Interviewer: The target is the PqqD family peptide modification chaperone from Rathayibacter.

Target sequence: MWQYSGDVAFVESAESVYCLSLIDPQGRVVLLEGSGAEIWRALPERSTEDVIARMESIVGTDVHGLQNAVSVFVEHLHALGFIVEV

Starting nanobody: QVQLQESGGGLVQPGGSLRLSCAASGLTFSLFPMGWFRQAPGKEREFVAMISSSGGVTDYADSVKGRFTISRDNGKNTVYLQMDSLKPEDTAVYYCAAQLSPFMMLLNTEDFNSWGQGTQVTVSS

Structure prediction before any mutation:
Amino acid sequence: MWQYSGDVAFVESAESVYCLSLIDPQGRVVLLEGSGAEIWRALPERSTEDVIARMESIVGTDVHGLQNAVSVFVEHLHALGFIVEV
Amino acid sequence: QVQLQESGGGLVQPGGSLRLSCAASGLTFSLFPMGWFRQAPGKEREFVAMISSSGGVTDYADSVKGRFTISRDNGKNTVYLQMDSLKPEDTAVYYCAAQLSPFMMLLNTEDFNSWGQGTQVTVSS
């Protein structure tokens, strides 16, 4: 089950989310748009499997491609320190 | 696997224009940010431009701002670089690149993981 990190800052713009780790000395900024922004908004209190199921109901596309893409994305968010598993 | 193929390079006079194209296959193109880099002989590869997966956000190296325009057509799995007001300093091999990070764009220029073979651009009088 995922939660936003206590060290992530983000701002929402209509269709996009800009994320930054407050503890990253490089100050890398990440842009999330489209499905990435939808996934970001859905992540709190959900597992990766819950998010995949949600995206499958919205997109209605090839399950193999979507599952892998969502899993890779969530792993990247975790590696960047934007989310934590609880 | 992911394949990126550039085209549209050539010889052009200073002040001229070229449009580069990069056709992509082996990926769901609309999920990934794309970019252009270039490498002149004896120099390190340098960032030129990048574009978000939707095309809504772009960024450029200072040396090309106002002269180059990156764009994409997700229906054709193609990214473009329109190069105007070309200078001899723009002479380089130009490479198309992708960030293989679905759903996100990393705004630093060093996170590209897939590369094309390059197309030569020569600006000479």
């Amino acid at each position: 089950m995922w939660q936003y990190s206590g060290d992530v800052a983000f701002v929402e713009s209509a269709e996009s989310v800009y994320c930054l780790s407050l503890i990253d000395p490089q100050g890398r900024v990440v842009l999330l748009e489209g499905s990435g922004a939808e996934i970001w908004r859905a992540l709190p209190e959900r597992s990766t499997e819950d998010v995949i199921a949600r995206m499958e109901s919205i997109v209605g596309t090839d399950v193999h491609g979507l599952q892998n893409a969502v899993s890779v994305f969530v792993e990247h968010l975790h590696a960047l320190g934007f989310i934590v598993e609880v | 696997q992911v394949q990126l193929q550039e085209s549209g390079g050539g010889l052009v006079q200073p002040g001229g224009s070229l449009r580069l194209s990069c056709a992509a296959s082996g990926l769901t193109f609309s999920l990934f940010p794309m970019g252009w880099f270039r490498q002149a002989p004896g120099k390190e590869r340098e960032f030129v431009a990048m574009i978000s997966s939707s095309g809504g956000v772009t960024d450029y190296a200072d040396s090309v701002k106002g002269r180059f325009t990156i764009s994409r057509d997700n229906g054709k799995n193609t990214v473009y670089l329109q190069m105007d007001s070309l200078k001899p300093e723009d002479t380089a091999v130009y490479y198309c690149a992708a960030q293989l990070s679905p759903f996100m764009m990393l705004l630093n220029t060093e996170d590209f993981n897939s590369w094309g073979q390059g197309t030569q651009v020569t600006v000479s009088s």

Designer: Every structure and outcome here is computed by a prediction model, with no binding measurements behind it.

Interviewer: Numbering each chain sequentially, does M104W/M105V in CDR3 reduce binding?

Designer: Yes, the predicted drop is large. No reliable complex emerges. The binder's M104 normally nestles among target V30, F73, H76, L77 and L80, while M105 pairs backbones with target L31. Tryptophan may be too bulky for that pocket, though either mutation could be responsible.

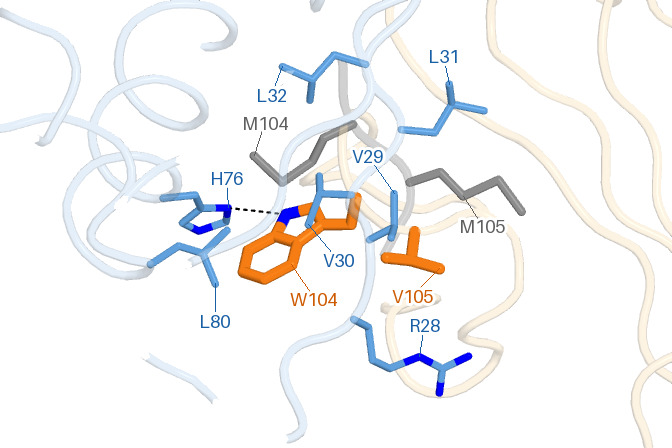
M104W/M105V near target V30, L31, H76 and L80, with old side chains gray, new ones orange and target residues blue. Here and below, any dashes link polar atoms that lie close in one sampled model; only those that persist from model to model count as bonds in the text.

Interviewer: How would you describe the impact of P102L/L107W?

Designer: Strongly negative, most likely. The model again cannot place the binder with confidence. P102 rests on the target helix at A69 and V72, and L107 hydrogen-bonds through its backbone to target V29. Losing proline's rigidity or adding tryptophan's bulk could disturb CDR3.

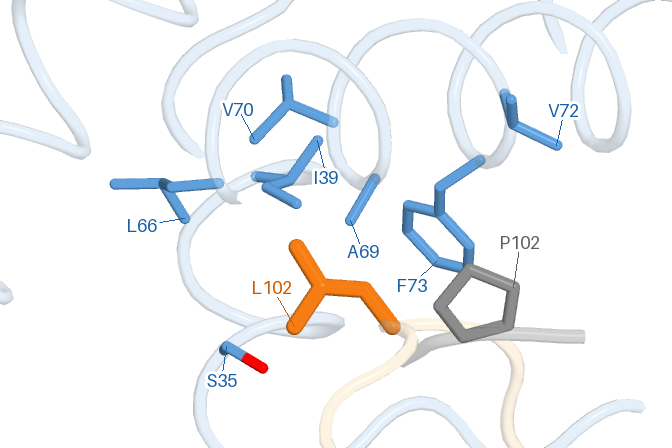
P102L beside target A69, V72 and F73.

Interviewer: Which direction does binding move with S52F/P102Y?

Designer: Sharply downward in the prediction, with no dependable binding position. Phenylalanine cannot make the side-chain hydrogen bond that S52 in CDR2 offers target E33, and tyrosine replaces the compact proline. Both are plausible costs.

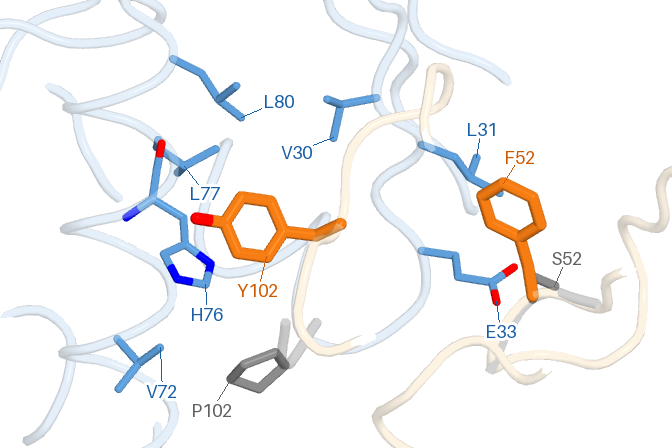
S52F/P102Y laid onto the earlier design's pose, with target E33, V72 and H76.

Interviewer: Does S53A/D111E make this binder stickier?

Designer: Yes, it is predicted to be stickier, and becomes the best design so far. Position 53 gives up its hydrogen bond to target E33, now only grazing it, while the longer E111 in CDR3 just reaches target Q26. Those contacts don't explain the gain.

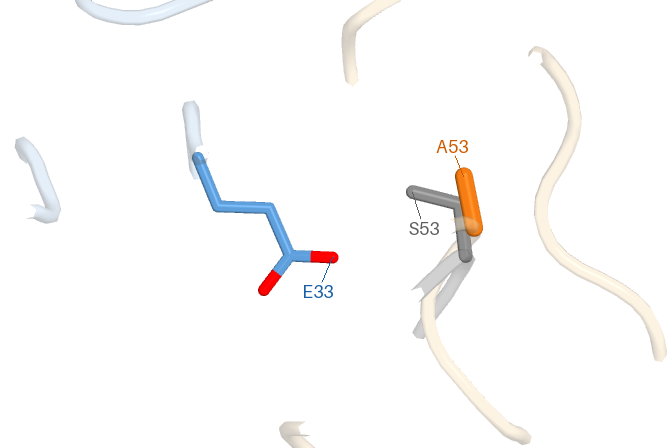
S53A next to target E33.

Interviewer: Suppose L106I/T109E were added. What would happen to binding?

Designer: It is predicted to improve, so both carry forward. L106 only brushes target V29, V30 and H76, whereas isoleucine settles against R28 and V30. Position 109 lets go of target R28, which now forms a salt bridge with the binder's E111. Better packing and charge pairing may both contribute.

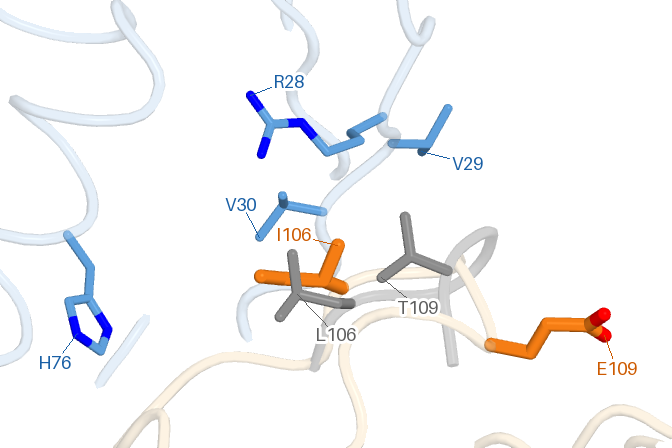
L106I/T109E with target R28, V29 and V30.

Interviewer: Is G56S/L107F bad news for binding?

Designer: No, the prediction is good news, and this becomes the best design so far. S56 adds a CDR2 hydrogen bond to target E33. F107 keeps leucine's contacts with target Y18 and V29, including the backbone bond, and its broader ring also covers target L31. The binder's S101 gains a hydrogen bond to H76 too, so the credit can't be assigned.

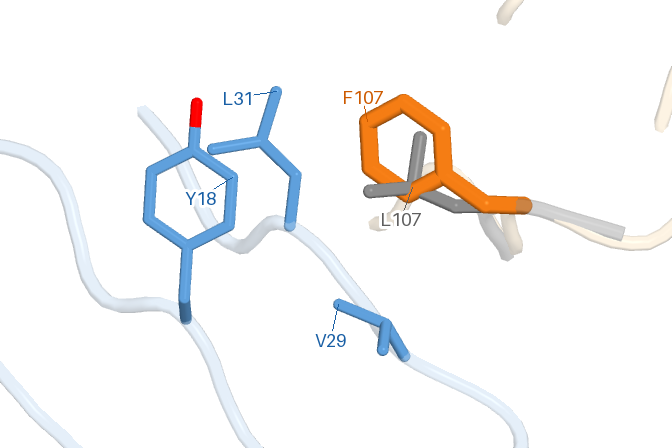
L107F against target Y18, V29 and L31.

Interviewer: Does F103S/N108W reduce binding?

Designer: Yes, predicted binding falls steeply, and no convincing complex forms. F103 fills a pocket between target helices, lined by S35, G36, I39, A69, V70 and F73. Serine would leave it largely empty, though tryptophan at 108, where asparagine skims target Q26 and R28, may also interfere.

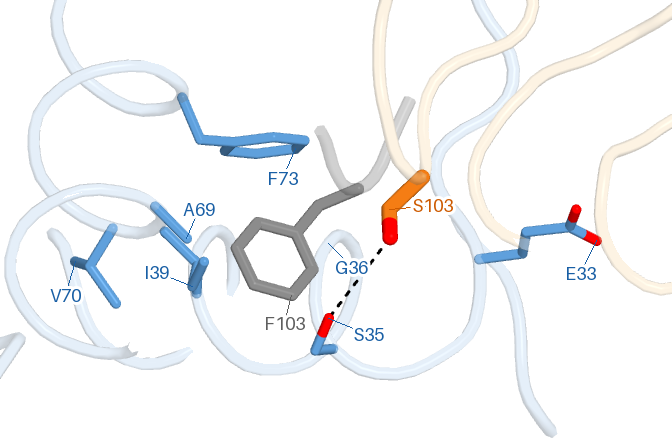
F103S among target G36, I39, V70 and F73.

Interviewer: What is the impact of F103G/I106L?

Designer: Very negative, according to the model, which finds no trustworthy placement. Glycine removes the pocket-filling ring and makes the loop more flexible. The return to leucine may also loosen the hold on target R28 and V30.

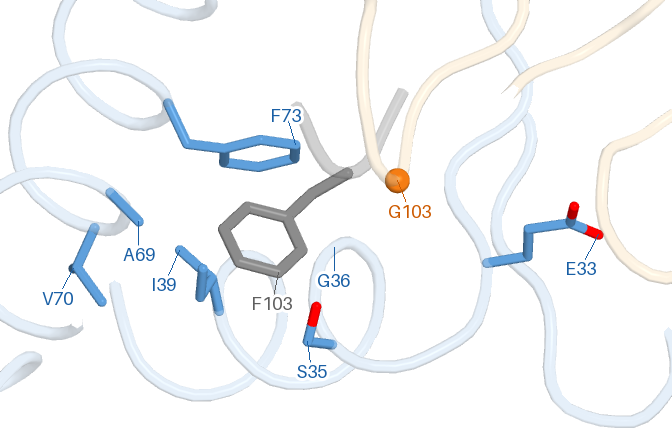
F103G among target G36, I39, V70 and F73.

Interviewer: Which way does binding move with P102N alone?

Designer: Downward, by prediction. Asparagine still touches target A69 but loses V72, and the neighboring S101 loses its hydrogen bond to H76. Proline probably supplies both a nonpolar surface and a useful constraint on the loop.

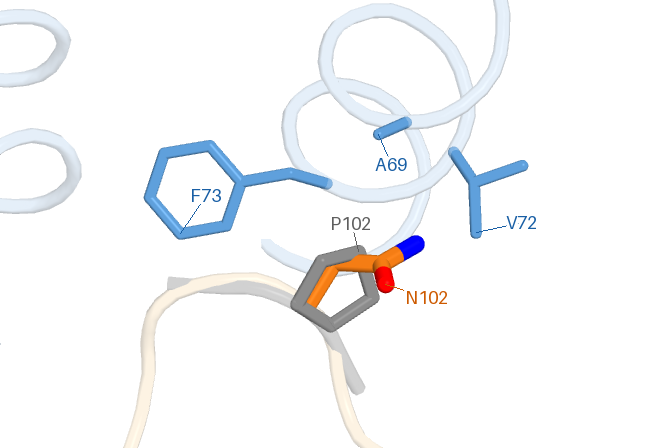
P102N beside target A69 and V72.

Interviewer: Does T28I in the binder's CDR1 make it stickier?

Designer: Yes, the model has it stickier, and it is kept. Threonine has no stable contact, while isoleucine leans on G65 in a target loop. Glycine leaves its backbone exposed, which likely suits a larger nonpolar neighbor. Here the gain belongs to a single mutation.

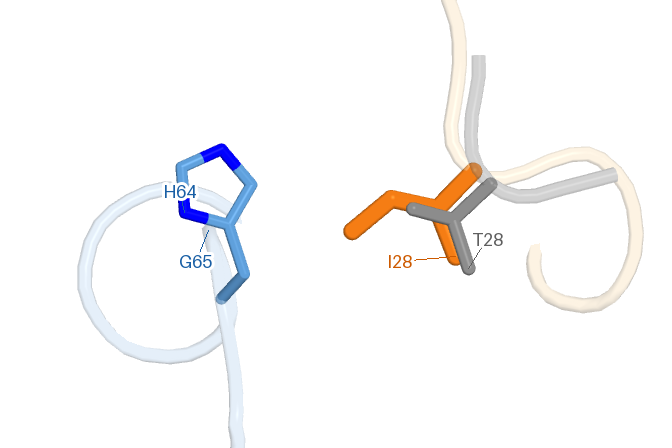
T28I near target H64 and G65.

Interviewer: Suppose S54V/L100N were introduced. What then?

Designer: Probably little change in predicted binding, so the best design so far stands. V54 trades serine's hydrogen bonds to target E33 for simple packing, and position 100 only grazes target H76 either way. The other CDR2 serines may be enough to satisfy E33.

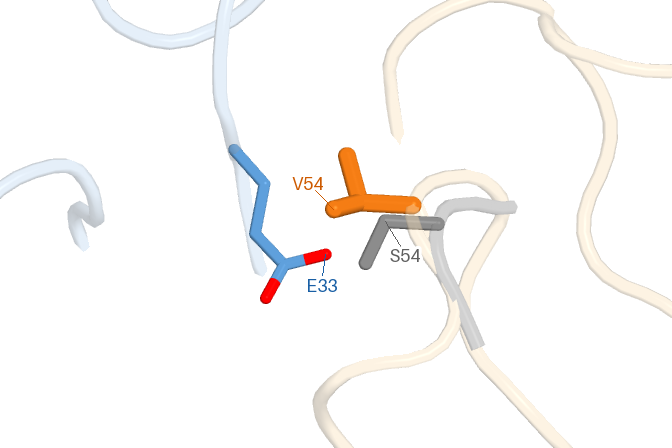
S54V next to target E33.

Interviewer: Is S54H/I106F bad news?

Designer: Yes, very bad news in the prediction. H54 keeps a backbone bond to target E33 and touches G34, but loses serine's other bond. F106 retains target V30 while swapping R28 for L80. The binder also loses F107's backbone bond to V29 and N108's hydrogen bond to Q26, suggesting that this stretch of CDR3 is displaced.

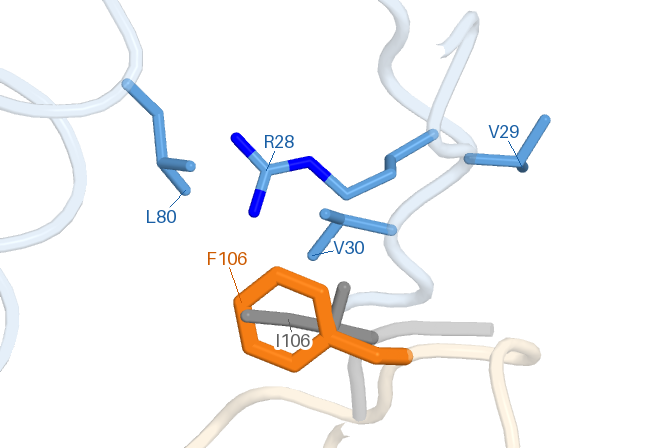
I106F with target R28, V30 and L80.

Interviewer: Does V57L/I106L reduce binding?

Designer: Yes, the computed loss is large. Position 57 in CDR2 lies against target L31 either way, but L106 holds only V30, and the same F107 and N108 bonds disappear. Isoleucine, which branches close to the backbone, may brace this segment better than leucine or phenylalanine, although no trial changes it alone.

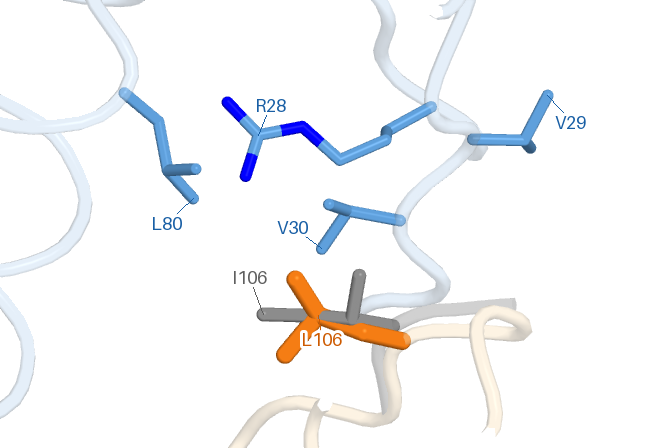
I106L with target R28, V29 and V30.

Interviewer: How would you describe the impact of M104V/E111D?

Designer: Heavily negative, most likely. D111 preserves the salt bridge with target R28, but V104 reaches only V30 and F73, losing H76, L77 and L80. That points to methionine's long, flexible chain as the better fit.

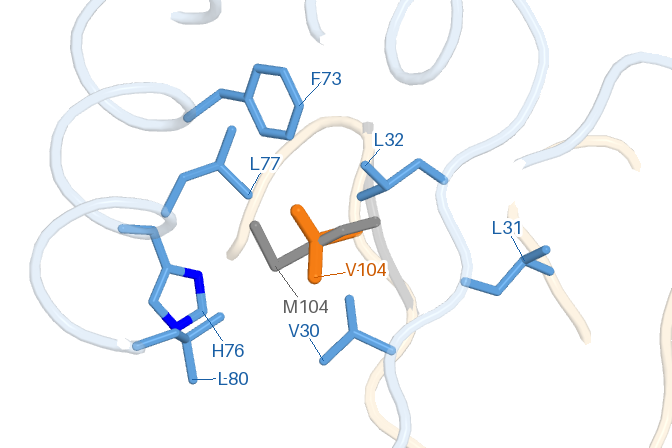
M104V among target V30, F73, H76, L77 and L80.

Interviewer: Which direction does binding move with S52N/F103L?

Designer: Far downward in the model. N52 still hydrogen-bonds to target E33 and adds contact with target L31. L103 keeps S35, G36 and F73 but misses I39, A69 and V70, so leucine seems too small for the pocket. The binder's M104 also loses L80, and A53 loses a backbone bond to E33 that it makes in the best design so far.

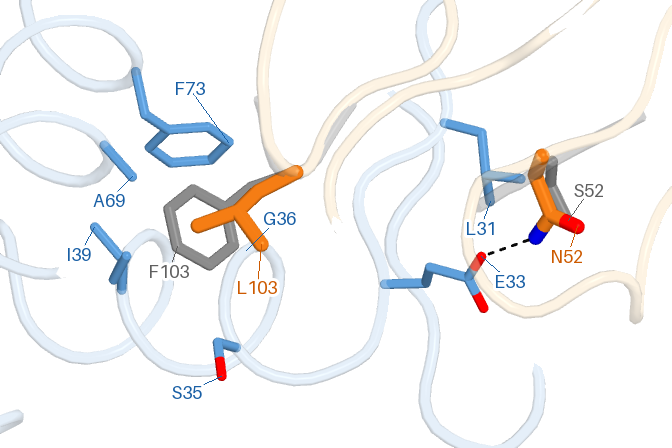
S52N/F103L with target E33, I39, A69 and F73.

Interviewer: Does S101D/F107I make the binder stickier?

Designer: No, it is predicted to be much less sticky. D101 hydrogen-bonds to and presses against target H76, which serine by now only skims. But I107 keeps just V29, giving up target Y18 and L31, while I106 loses V30 and N108 loses Q26. The lost contacts may outweigh the new bond.

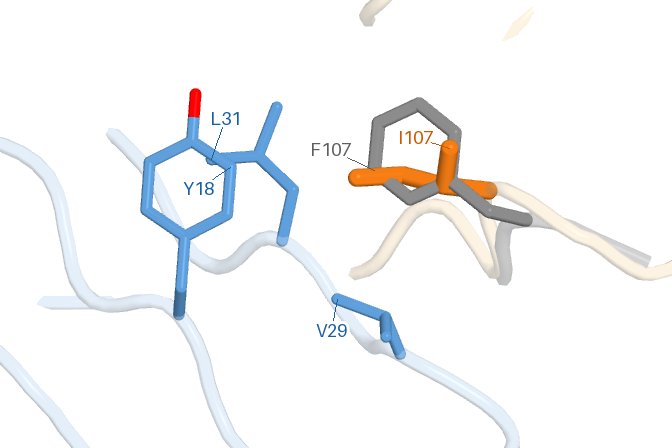
F107I against target Y18, V29 and L31.

Interviewer: Suppose F103L/F107L were introduced. What would happen?

Designer: Predicted binding would weaken greatly, with no credible complex. Both aromatic rings go at once, one from the pocket between the target's helices and one from its strand surface. Leucine at 107 works in earlier designs, so I suspect position 103 more.

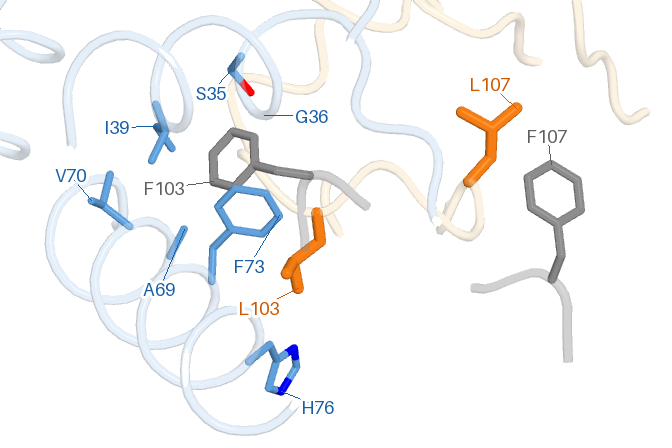
F103L/F107L, with target I39, V70, F73 and H76.

Interviewer: Is L31M/E111R in the binder bad news?

Designer: Yes, the predicted setback is large. M31 in CDR1 firms up a faint contact with target A69, but I28 loses G65 and N108 loses Q26. R111 gives up the salt bridge to target R28 and merely brushes L80, plausibly because the two positive charges repel.

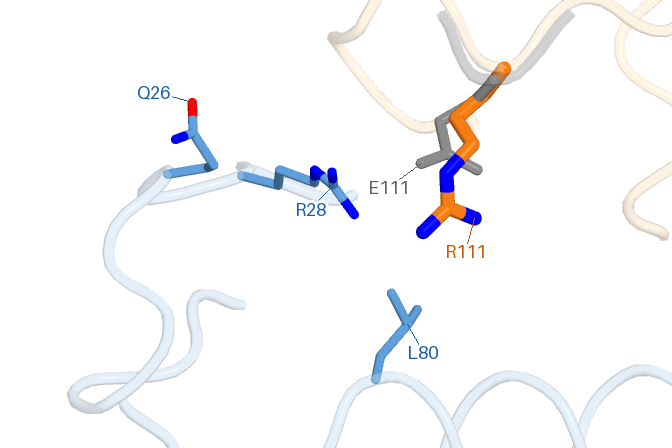
E111R with target Q26, R28 and L80.

Interviewer: Which design is best overall?

Designer: The one carrying T28I/S53A/G56S/L106I/L107F/T109E/D111E. It is predicted to bind far better than the start, with a confidently modelled interface.

Final sequence: QVQLQESGGGLVQPGGSLRLSCAASGLIFSLFPMGWFRQAPGKEREFVAMISASGSVTDYADSVKGRFTISRDNGKNTVYLQMDSLKPEDTAVYYCAAQLSPFMMIFNEEEFNSWGQGTQVTVSS

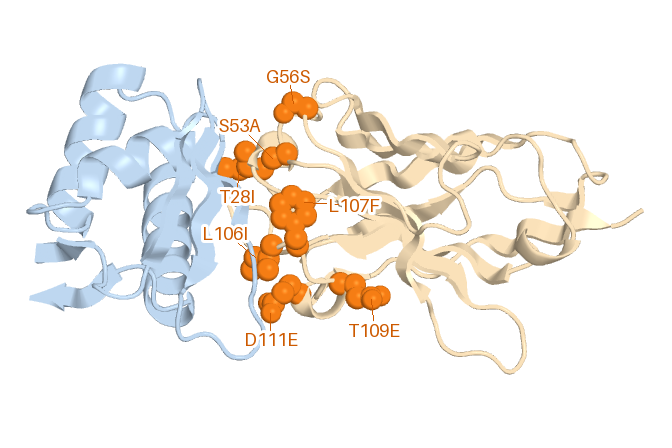
The final complex, with the target pale blue, the binder pale orange and side chains that differ from the start as orange spheres.

Interviewer: What does this target want from a binder?

Designer: The predictions favor a hydrophobic CDR3 core: P102 against the target helix, F103 filling the pocket between helices, and M104 reaching H76, L77 and L80. Beside it, M105 and F107 pair backbones with target L31 and V29, with branched I106 between them and the ring of F107 spreading over Y18 and L31.

Around that core, they favor small hydrogen-bond donors in CDR2 facing target E33, such as S52 and S56, though 53 and 54 appear more forgiving. They also favor an acidic residue at 111 for target R28, N108 bonding to Q26, and nonpolar I28 against G65.

They argue against replacing P102, shrinking F103, making 104 shorter or much bulkier, disturbing the backbone bond at 107, or putting a positive charge at 111. Most of these lessons come from paired mutations, so the individual preferences remain inferences.